Scientist: The binder covers a surface of a bacterial cupin made of exposed strands, short helices and the loops beside them.

The target sequence is: MAGVQSRDFGSPDETRTPDKTRVDLVRMGGTTVGRFTFEPGWRWSECIKPVAGTDSCNARHVGIVHSGRLGVRHDDGTELDLNAGDAYVIEPGHDAWVIGDERFVAFEFESRAAEEYAKG

The starting design, a 69-residue minibinder, is: NQEERAEERARHENNFQFMMDLYRASKRVYLEALETGESSPETIARYARGMDKMDATRERYLRRRAALQ

How do they meet?

Colleague: The binder's first helix runs from the target strand carrying Arg16, past a hydrophobic patch at target Val51 and Ala52, toward target Tyr117. Its second helix covers that patch and the following loop. All structures and binding effects here are computed estimates, untested by experiment. Each variant is compared with the reference, the best design so far.

Scientist: Binder Met19, Thr36 and Tyr47 touch target Val51, Tyr117 and Pro92, respectively. Does binding get worse or better with Met19Tyr/Thr36Phe/Tyr47Leu?

Colleague: Much worse, most likely. The binder has no reliable placement on the target, so I can't describe new contacts or blame any one substitution.

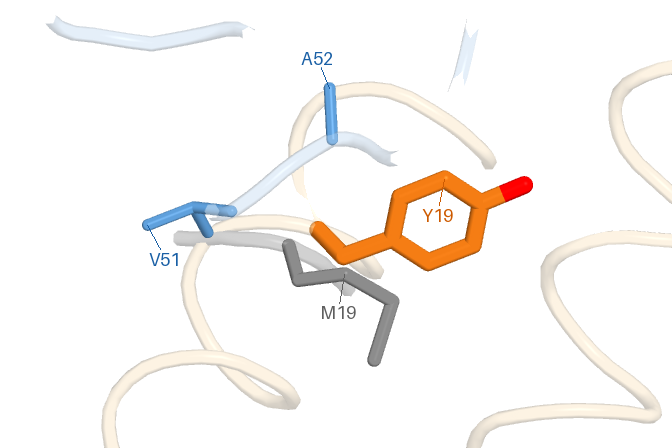
Met19Tyr near target Val51 and Ala52, with the old side chain gray, the new one orange and target residues blue. Dashes in these pictures mark polar contacts in a single prediction; a bond that most other predictions lack is treated as absent in the text.

Scientist: Binder Phe18 lies against target Arg16, Pro18 and Ile48. Sort Phe18Tyr into one of three bins: stronger binder, weaker binder, or no change.

Colleague: Stronger binder, by prediction, and it becomes the reference. Tyrosine keeps those contacts and also reaches target Val23. Its hydroxyl probably fills space that phenylalanine leaves open.

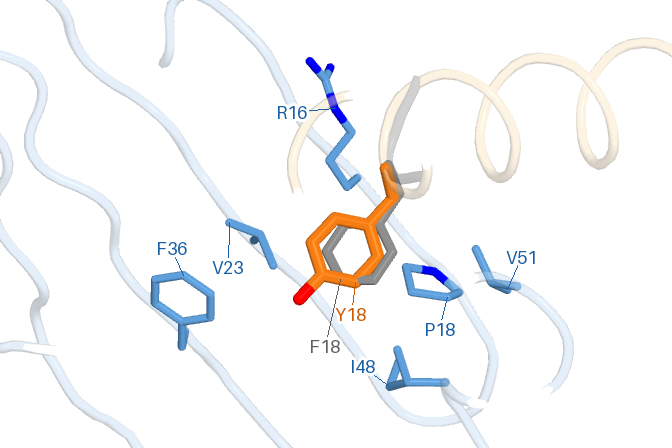
Phe18Tyr among target Arg16, Pro18, Val23 and Ile48.

Scientist: Binder Asn14 hydrogen-bonds to target Thr15 and Thr17, binder Asp21 forms a salt bridge with target Arg16, and binder Ala25 grazes target Ala59. Describe how Asn14Asp/Asp21Ser/Ala25Gly binds compared with the reference.

Colleague: It is predicted to bind far more weakly, with no dependable bound arrangement. Losing an amide donor, removing a charge and loosening the helix with glycine could each contribute.

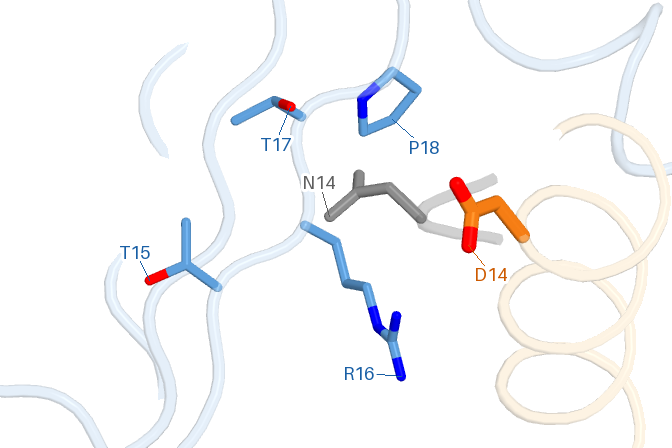
Asn14Asp beside target Thr15, Arg16 and Thr17.

Scientist: Binder Thr57, on the second helix, hydrogen-bonds to the backbone of target Ala52 and touches Gly53 next to it. Is binding worse or better with Thr57Phe?

Colleague: Far worse, most likely. The ring contacts target Pro50 through Gly53 but cannot make that hydrogen bond, and binder Asn14 loses its bond to target Thr15. A rigid ring here may shift the binder.

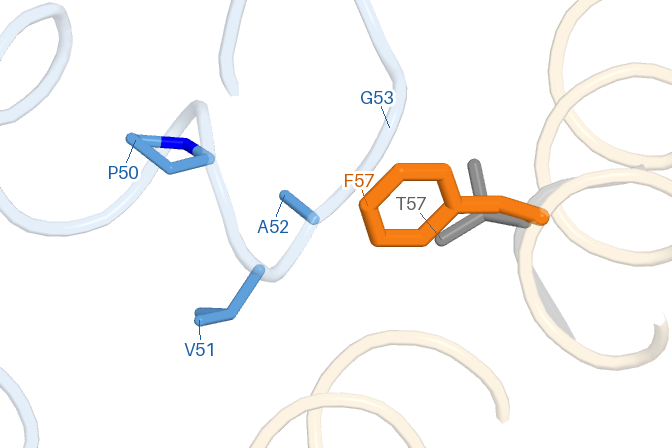
Thr57Phe beside target Pro50 through Gly53.

Scientist: Binder Asp21 pairs with target Arg16. Where does Asp21Glu belong: stronger, weaker or unchanged?

Colleague: Much weaker, as modeled. Glutamate keeps the salt bridge and rests against target Arg16, but lies near the negative charge of target Glu14. Its extra length may fit poorly between these opposite charges.

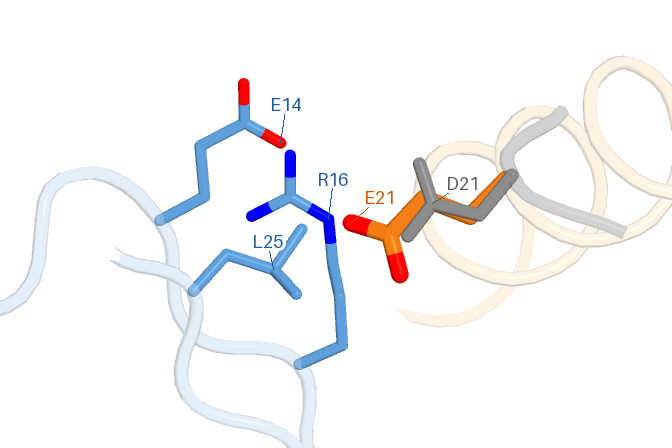
Asp21Glu with target Glu14, Arg16 and Leu25.

Scientist: Binder Met19 touches target Val51, binder Gly50 skims target Thr54 and Asn58, and binder Thr57 bonds to target Ala52. How does Met19Phe/Gly50Asp/Thr57Arg compare with the reference?

Colleague: It is expected to bind about equally, so it isn't kept. Phenylalanine adds contact with target Ala52, aspartate hydrogen-bonds to target Asn58, and arginine bonds to the backbone of target Pro50. Binder Ser26 loses its bond to target Asn58, so gains and losses may cancel.

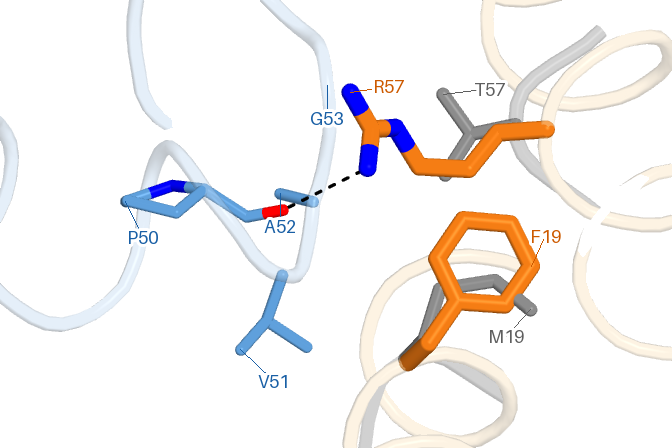
Thr57Arg and Met19Phe around target Pro50 through Gly53.

Scientist: In the reference, binder Ser26 hydrogen-bonds to the backbone of target Asn58. Does Ser26Ala make binding worse or better?

Colleague: Most likely neither, and serine stays. Alanine still touches target Asn58 without the bond, suggesting that the hydroxyl gains little by exchanging water for this partner.

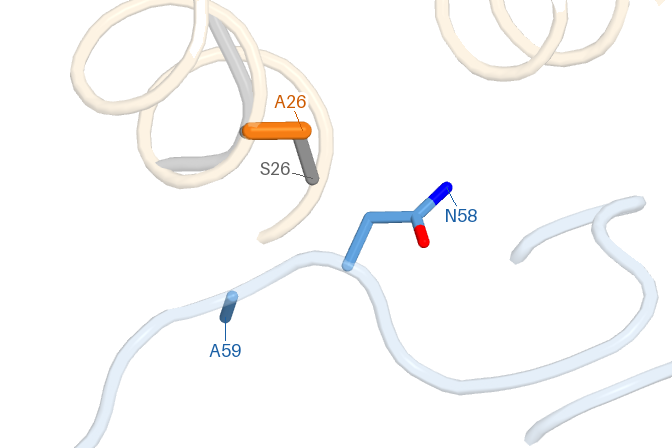
Ser26Ala next to target Asn58 and Ala59.

Scientist: Binder Asn15 contacts target Val51, binder Tyr18 reaches target Val23, and binder Leu31 brushes target Tyr117. Which bin takes Asn15Asp/Tyr18Phe/Leu31Gln: stronger, weaker or unchanged?

Colleague: Weaker, by prediction. Aspartate sits against target Val51, phenylalanine falls short of target Val23, and glutamine makes only glancing contact. Both the charge beside a nonpolar residue and the missing hydroxyl are plausible costs, but this variant can't separate them.

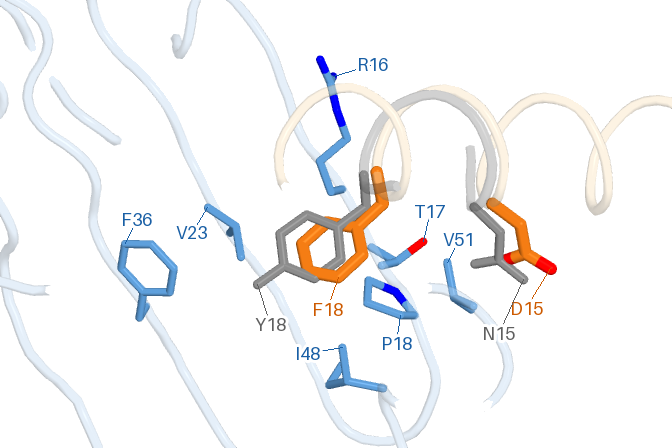
Tyr18Phe and Asn15Asp near target Pro18, Val23 and Val51.

Scientist: Binder Tyr18 meets target Val23, binder Gly50 is just within reach of target Asn58, and binder Thr57 bonds to target Ala52. Describe the binding of Tyr18Phe/Gly50Asp/Thr57Asn.

Colleague: It is predicted to bind much as the reference does, and isn't adopted. Contact with target Val23 goes, while aspartate bonds to target Asn58 and asparagine to the backbone of target Val51 and Ala52. Those bonds may offset the loss of tyrosine.

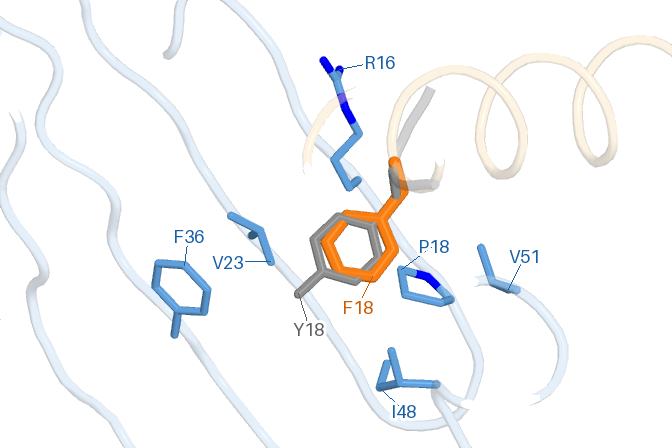
Tyr18Phe among target Arg16, Pro18, Val23 and Ile48.

Scientist: Binder Asn14 bonds to target Thr15 and Thr17, binder Thr57 to target Ala52, and binder Tyr61 grazes target Pro50 and Val51. Is binding worse or better with Asn14Ser/Thr57Asn/Tyr61Phe?

Colleague: Most likely neither, so the reference stands. Serine holds target Thr17 but not Thr15, asparagine bonds to the target backbone at Val51 and Ala52, and phenylalanine settles against target Val51, which binder Met19 no longer touches. Opposing effects could be hidden here.

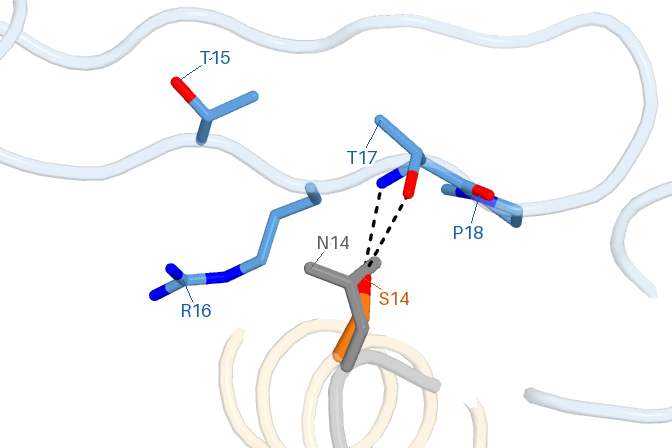
Asn14Ser along target Thr15 through Pro18.

Scientist: Binder Asn15 rests on target Val51. Sort Asn15Asp alone: stronger, weaker or no change.

Colleague: Weaker binder, as computed. The contact remains and the shape is similar, which points to charge. A carboxylate probably pays more than an amide to shed water beside valine.

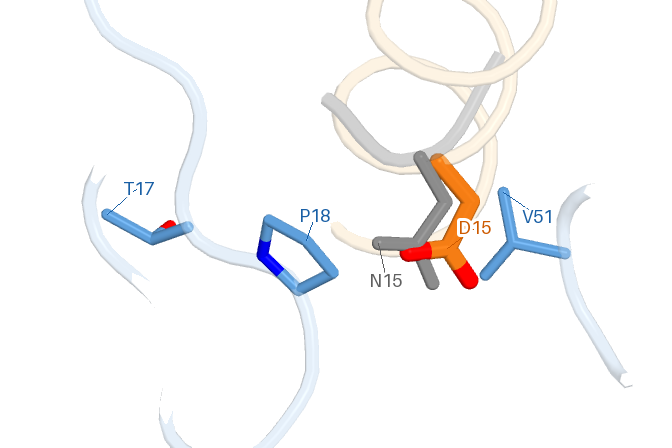
Asn15Asp near target Thr17, Pro18 and Val51.

Scientist: Binder Met19 also leans on target Val51. How does Met19Arg bind relative to the reference?

Colleague: Far more weakly, in the prediction. Arginine hydrogen-bonds to the backbone of target Val51 and Ala52, while binder Thr57 loses its bond there. The new bonds apparently don't repay that loss and the placing of a charge on a hydrophobic patch.

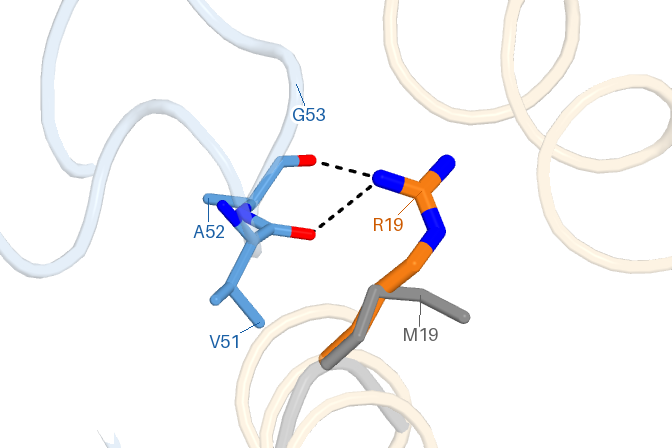
Met19Arg with target Val51, Ala52 and Gly53.

Scientist: Binder Tyr61 only brushes target Pro50 and Val51. Does binding get worse or better with Tyr61Phe alone?

Colleague: Better, most likely, and it joins Phe18Tyr in the reference. The ring now sits against target Val51, probably because it can approach nonpolar surface without a hydroxyl that needs a partner.

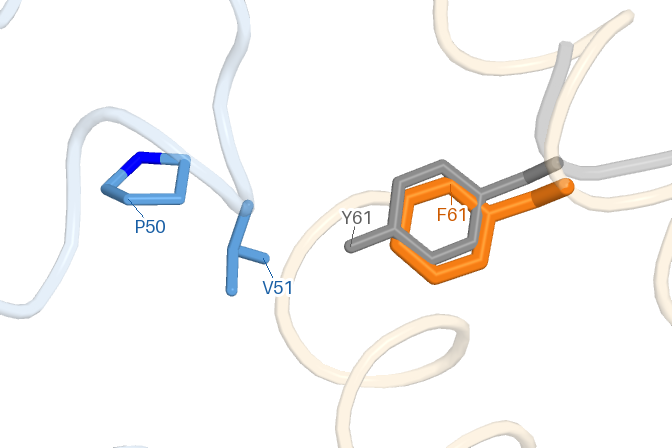
Tyr61Phe beside target Pro50 and Val51.

Scientist: Binder Met19 still contacts target Val51. Is Met19Phe alone a stronger binder, a weaker one, or unchanged?

Colleague: Weaker, as modeled. The ring touches target Val51 and Ala52, but binder Asn14 loses its hold on target Thr15 and Arg16. Flexible methionine may fit where a ring nudges the helix away from the strand.

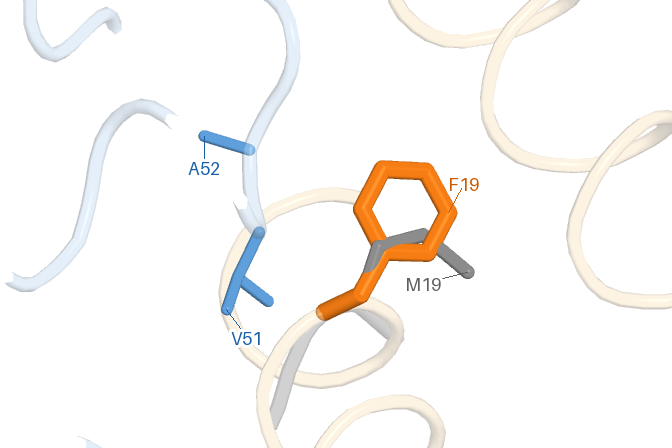
Met19Phe against target Val51 and Ala52.

Scientist: Binder Met19 meets target Val51, binder Lys27 has no lasting partner, and binder Val29 touches target Arg60 and Pro92. Describe how Met19Phe/Lys27Arg/Val29Thr binds.

Colleague: It is expected to bind much more weakly than the reference. Phenylalanine again reaches target Ala52, arginine skims target Ala118, and threonine keeps valine's neighbors. Met19Phe probably contributes, and threonine's polarity may too, though the contacts don't explain so large a drop.

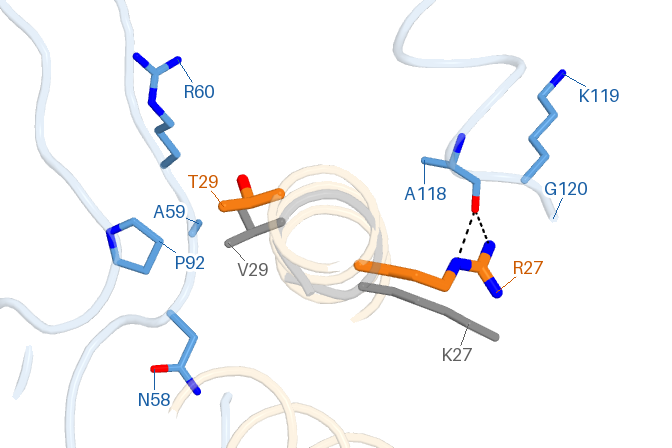
Val29Thr and Lys27Arg with target Arg60, Pro92 and Ala118.

Scientist: In this reference, binder Asp21 pairs with target Arg16 and lies near target Glu14. Is binding worse or better with Asp21Glu here?

Colleague: Worse, most likely. Glutamate again keeps the salt bridge and lies along target Arg16. Since both acids are near target Glu14, side-chain length seems a better explanation than repulsion alone.

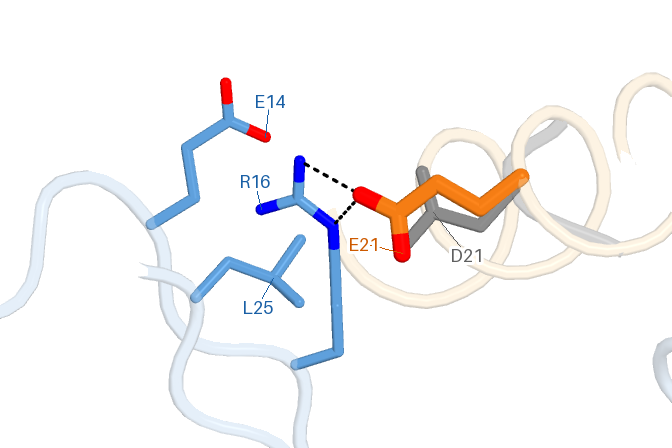
Asp21Glu near target Glu14, Arg16 and Leu25.

Scientist: Binder Glu3 makes no consistent contact, binder Gly50 grazes target Thr54 and Asn58, and binder Thr57 now simply rests on target Ala52. Sort Glu3Arg/Gly50Asp/Thr57Gln: stronger, weaker or unchanged.

Colleague: Stronger binder, by prediction, and all three enter the reference. Aspartate contacts target Thr54 and hydrogen-bonds to target Asn58. Glutamine bonds to the backbone of target Pro50 and Val51 and lies along target Val51 through Gly53, while arginine finds no steady partner. Glutamine's reach may suit this helix end, but no substitution is isolated.

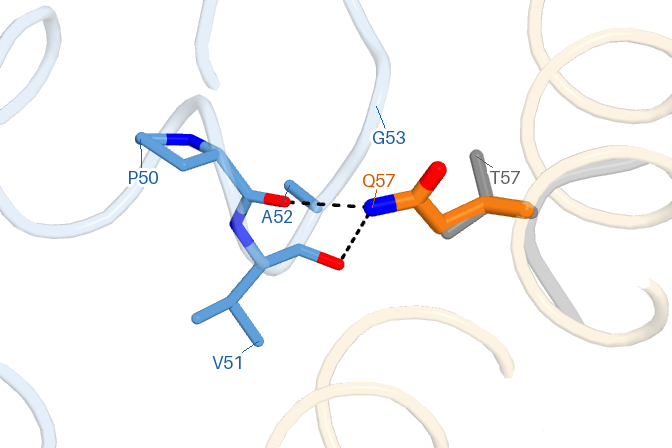
Thr57Gln beside target Pro50 through Gly53.

Scientist: Binder Asn15 and Met19 touch target Val51, and binder Val29 touches target Pro92. How does Asn15Asp/Met19Phe/Val29Thr compare?

Colleague: It is predicted to bind more weakly than the reference. Those contacts persist and threonine adds a bond to the backbone of target Asn58, but binder Gln57 loses packing against target Val51 and Ala52. Asn15Asp and Met19Phe are each unfavorable alone, so they plausibly contribute.

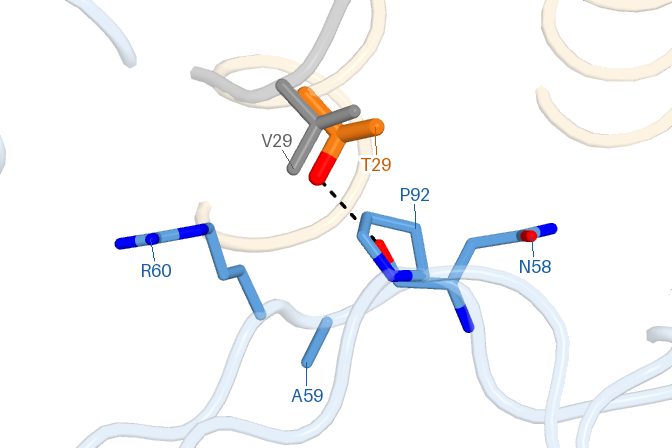
Val29Thr near target Asn58, Arg60 and Pro92.

Scientist: Binder Met19, Val29 and Leu31 contact target Val51, Pro92 and Tyr117, respectively. Does binding get worse or better with Met19Val/Val29Tyr/Leu31Trp?

Colleague: Far worse, most likely. The placement is too uncertain to show contacts. Valine may be too short, or the aromatics too bulky, but that is conjecture.

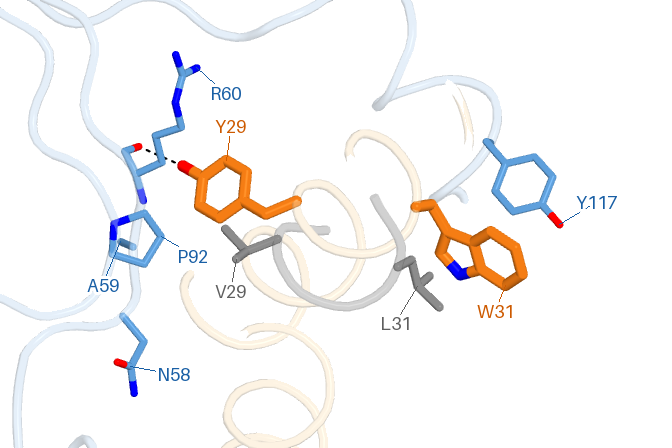
Val29Tyr and Leu31Trp with target Arg60, Pro92 and Tyr117.

Scientist: Which design is best overall?

Colleague: The one carrying Glu3Arg/Phe18Tyr/Gly50Asp/Thr57Gln/Tyr61Phe. It is predicted to bind far better than the start, with a confidently modeled interface.

Its sequence is: NQRERAEERARHENNFQYMMDLYRASKRVYLEALETGESSPETIARYARDMDKMDAQRERFLRRRAALQ

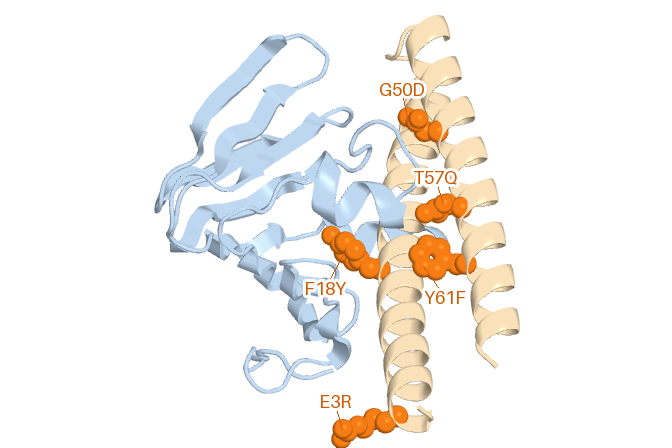
The final complex, with the target pale blue, the binder pale orange and side chains that differ from the start as orange spheres.

Scientist: What does this target want from a binder?

Colleague: Along the target's strands, the predictions favor binder Tyr18 reaching target Val23 and the short acid of binder Asp21 pairing with target Arg16. Binder Asn14 supplies hydrogen bonds to the target backbone. Around target Val51, they favor uncharged binder side chains: Asn15, flexible Met19 and nonpolar Phe61. On the second helix, binder Asp50 and Gln57 bond to target Asn58 and the backbone near target Pro50, although their benefit appears only together and with Glu3Arg. The hydroxyl of binder Ser26 seems dispensable.

The predictions disfavor aspartate at binder position 15, arginine or phenylalanine at 19, glutamate at 21 and phenylalanine at 57. Several of these add contacts and still fare worse, so judge a substitution by its chemical fit and by what it disturbs elsewhere.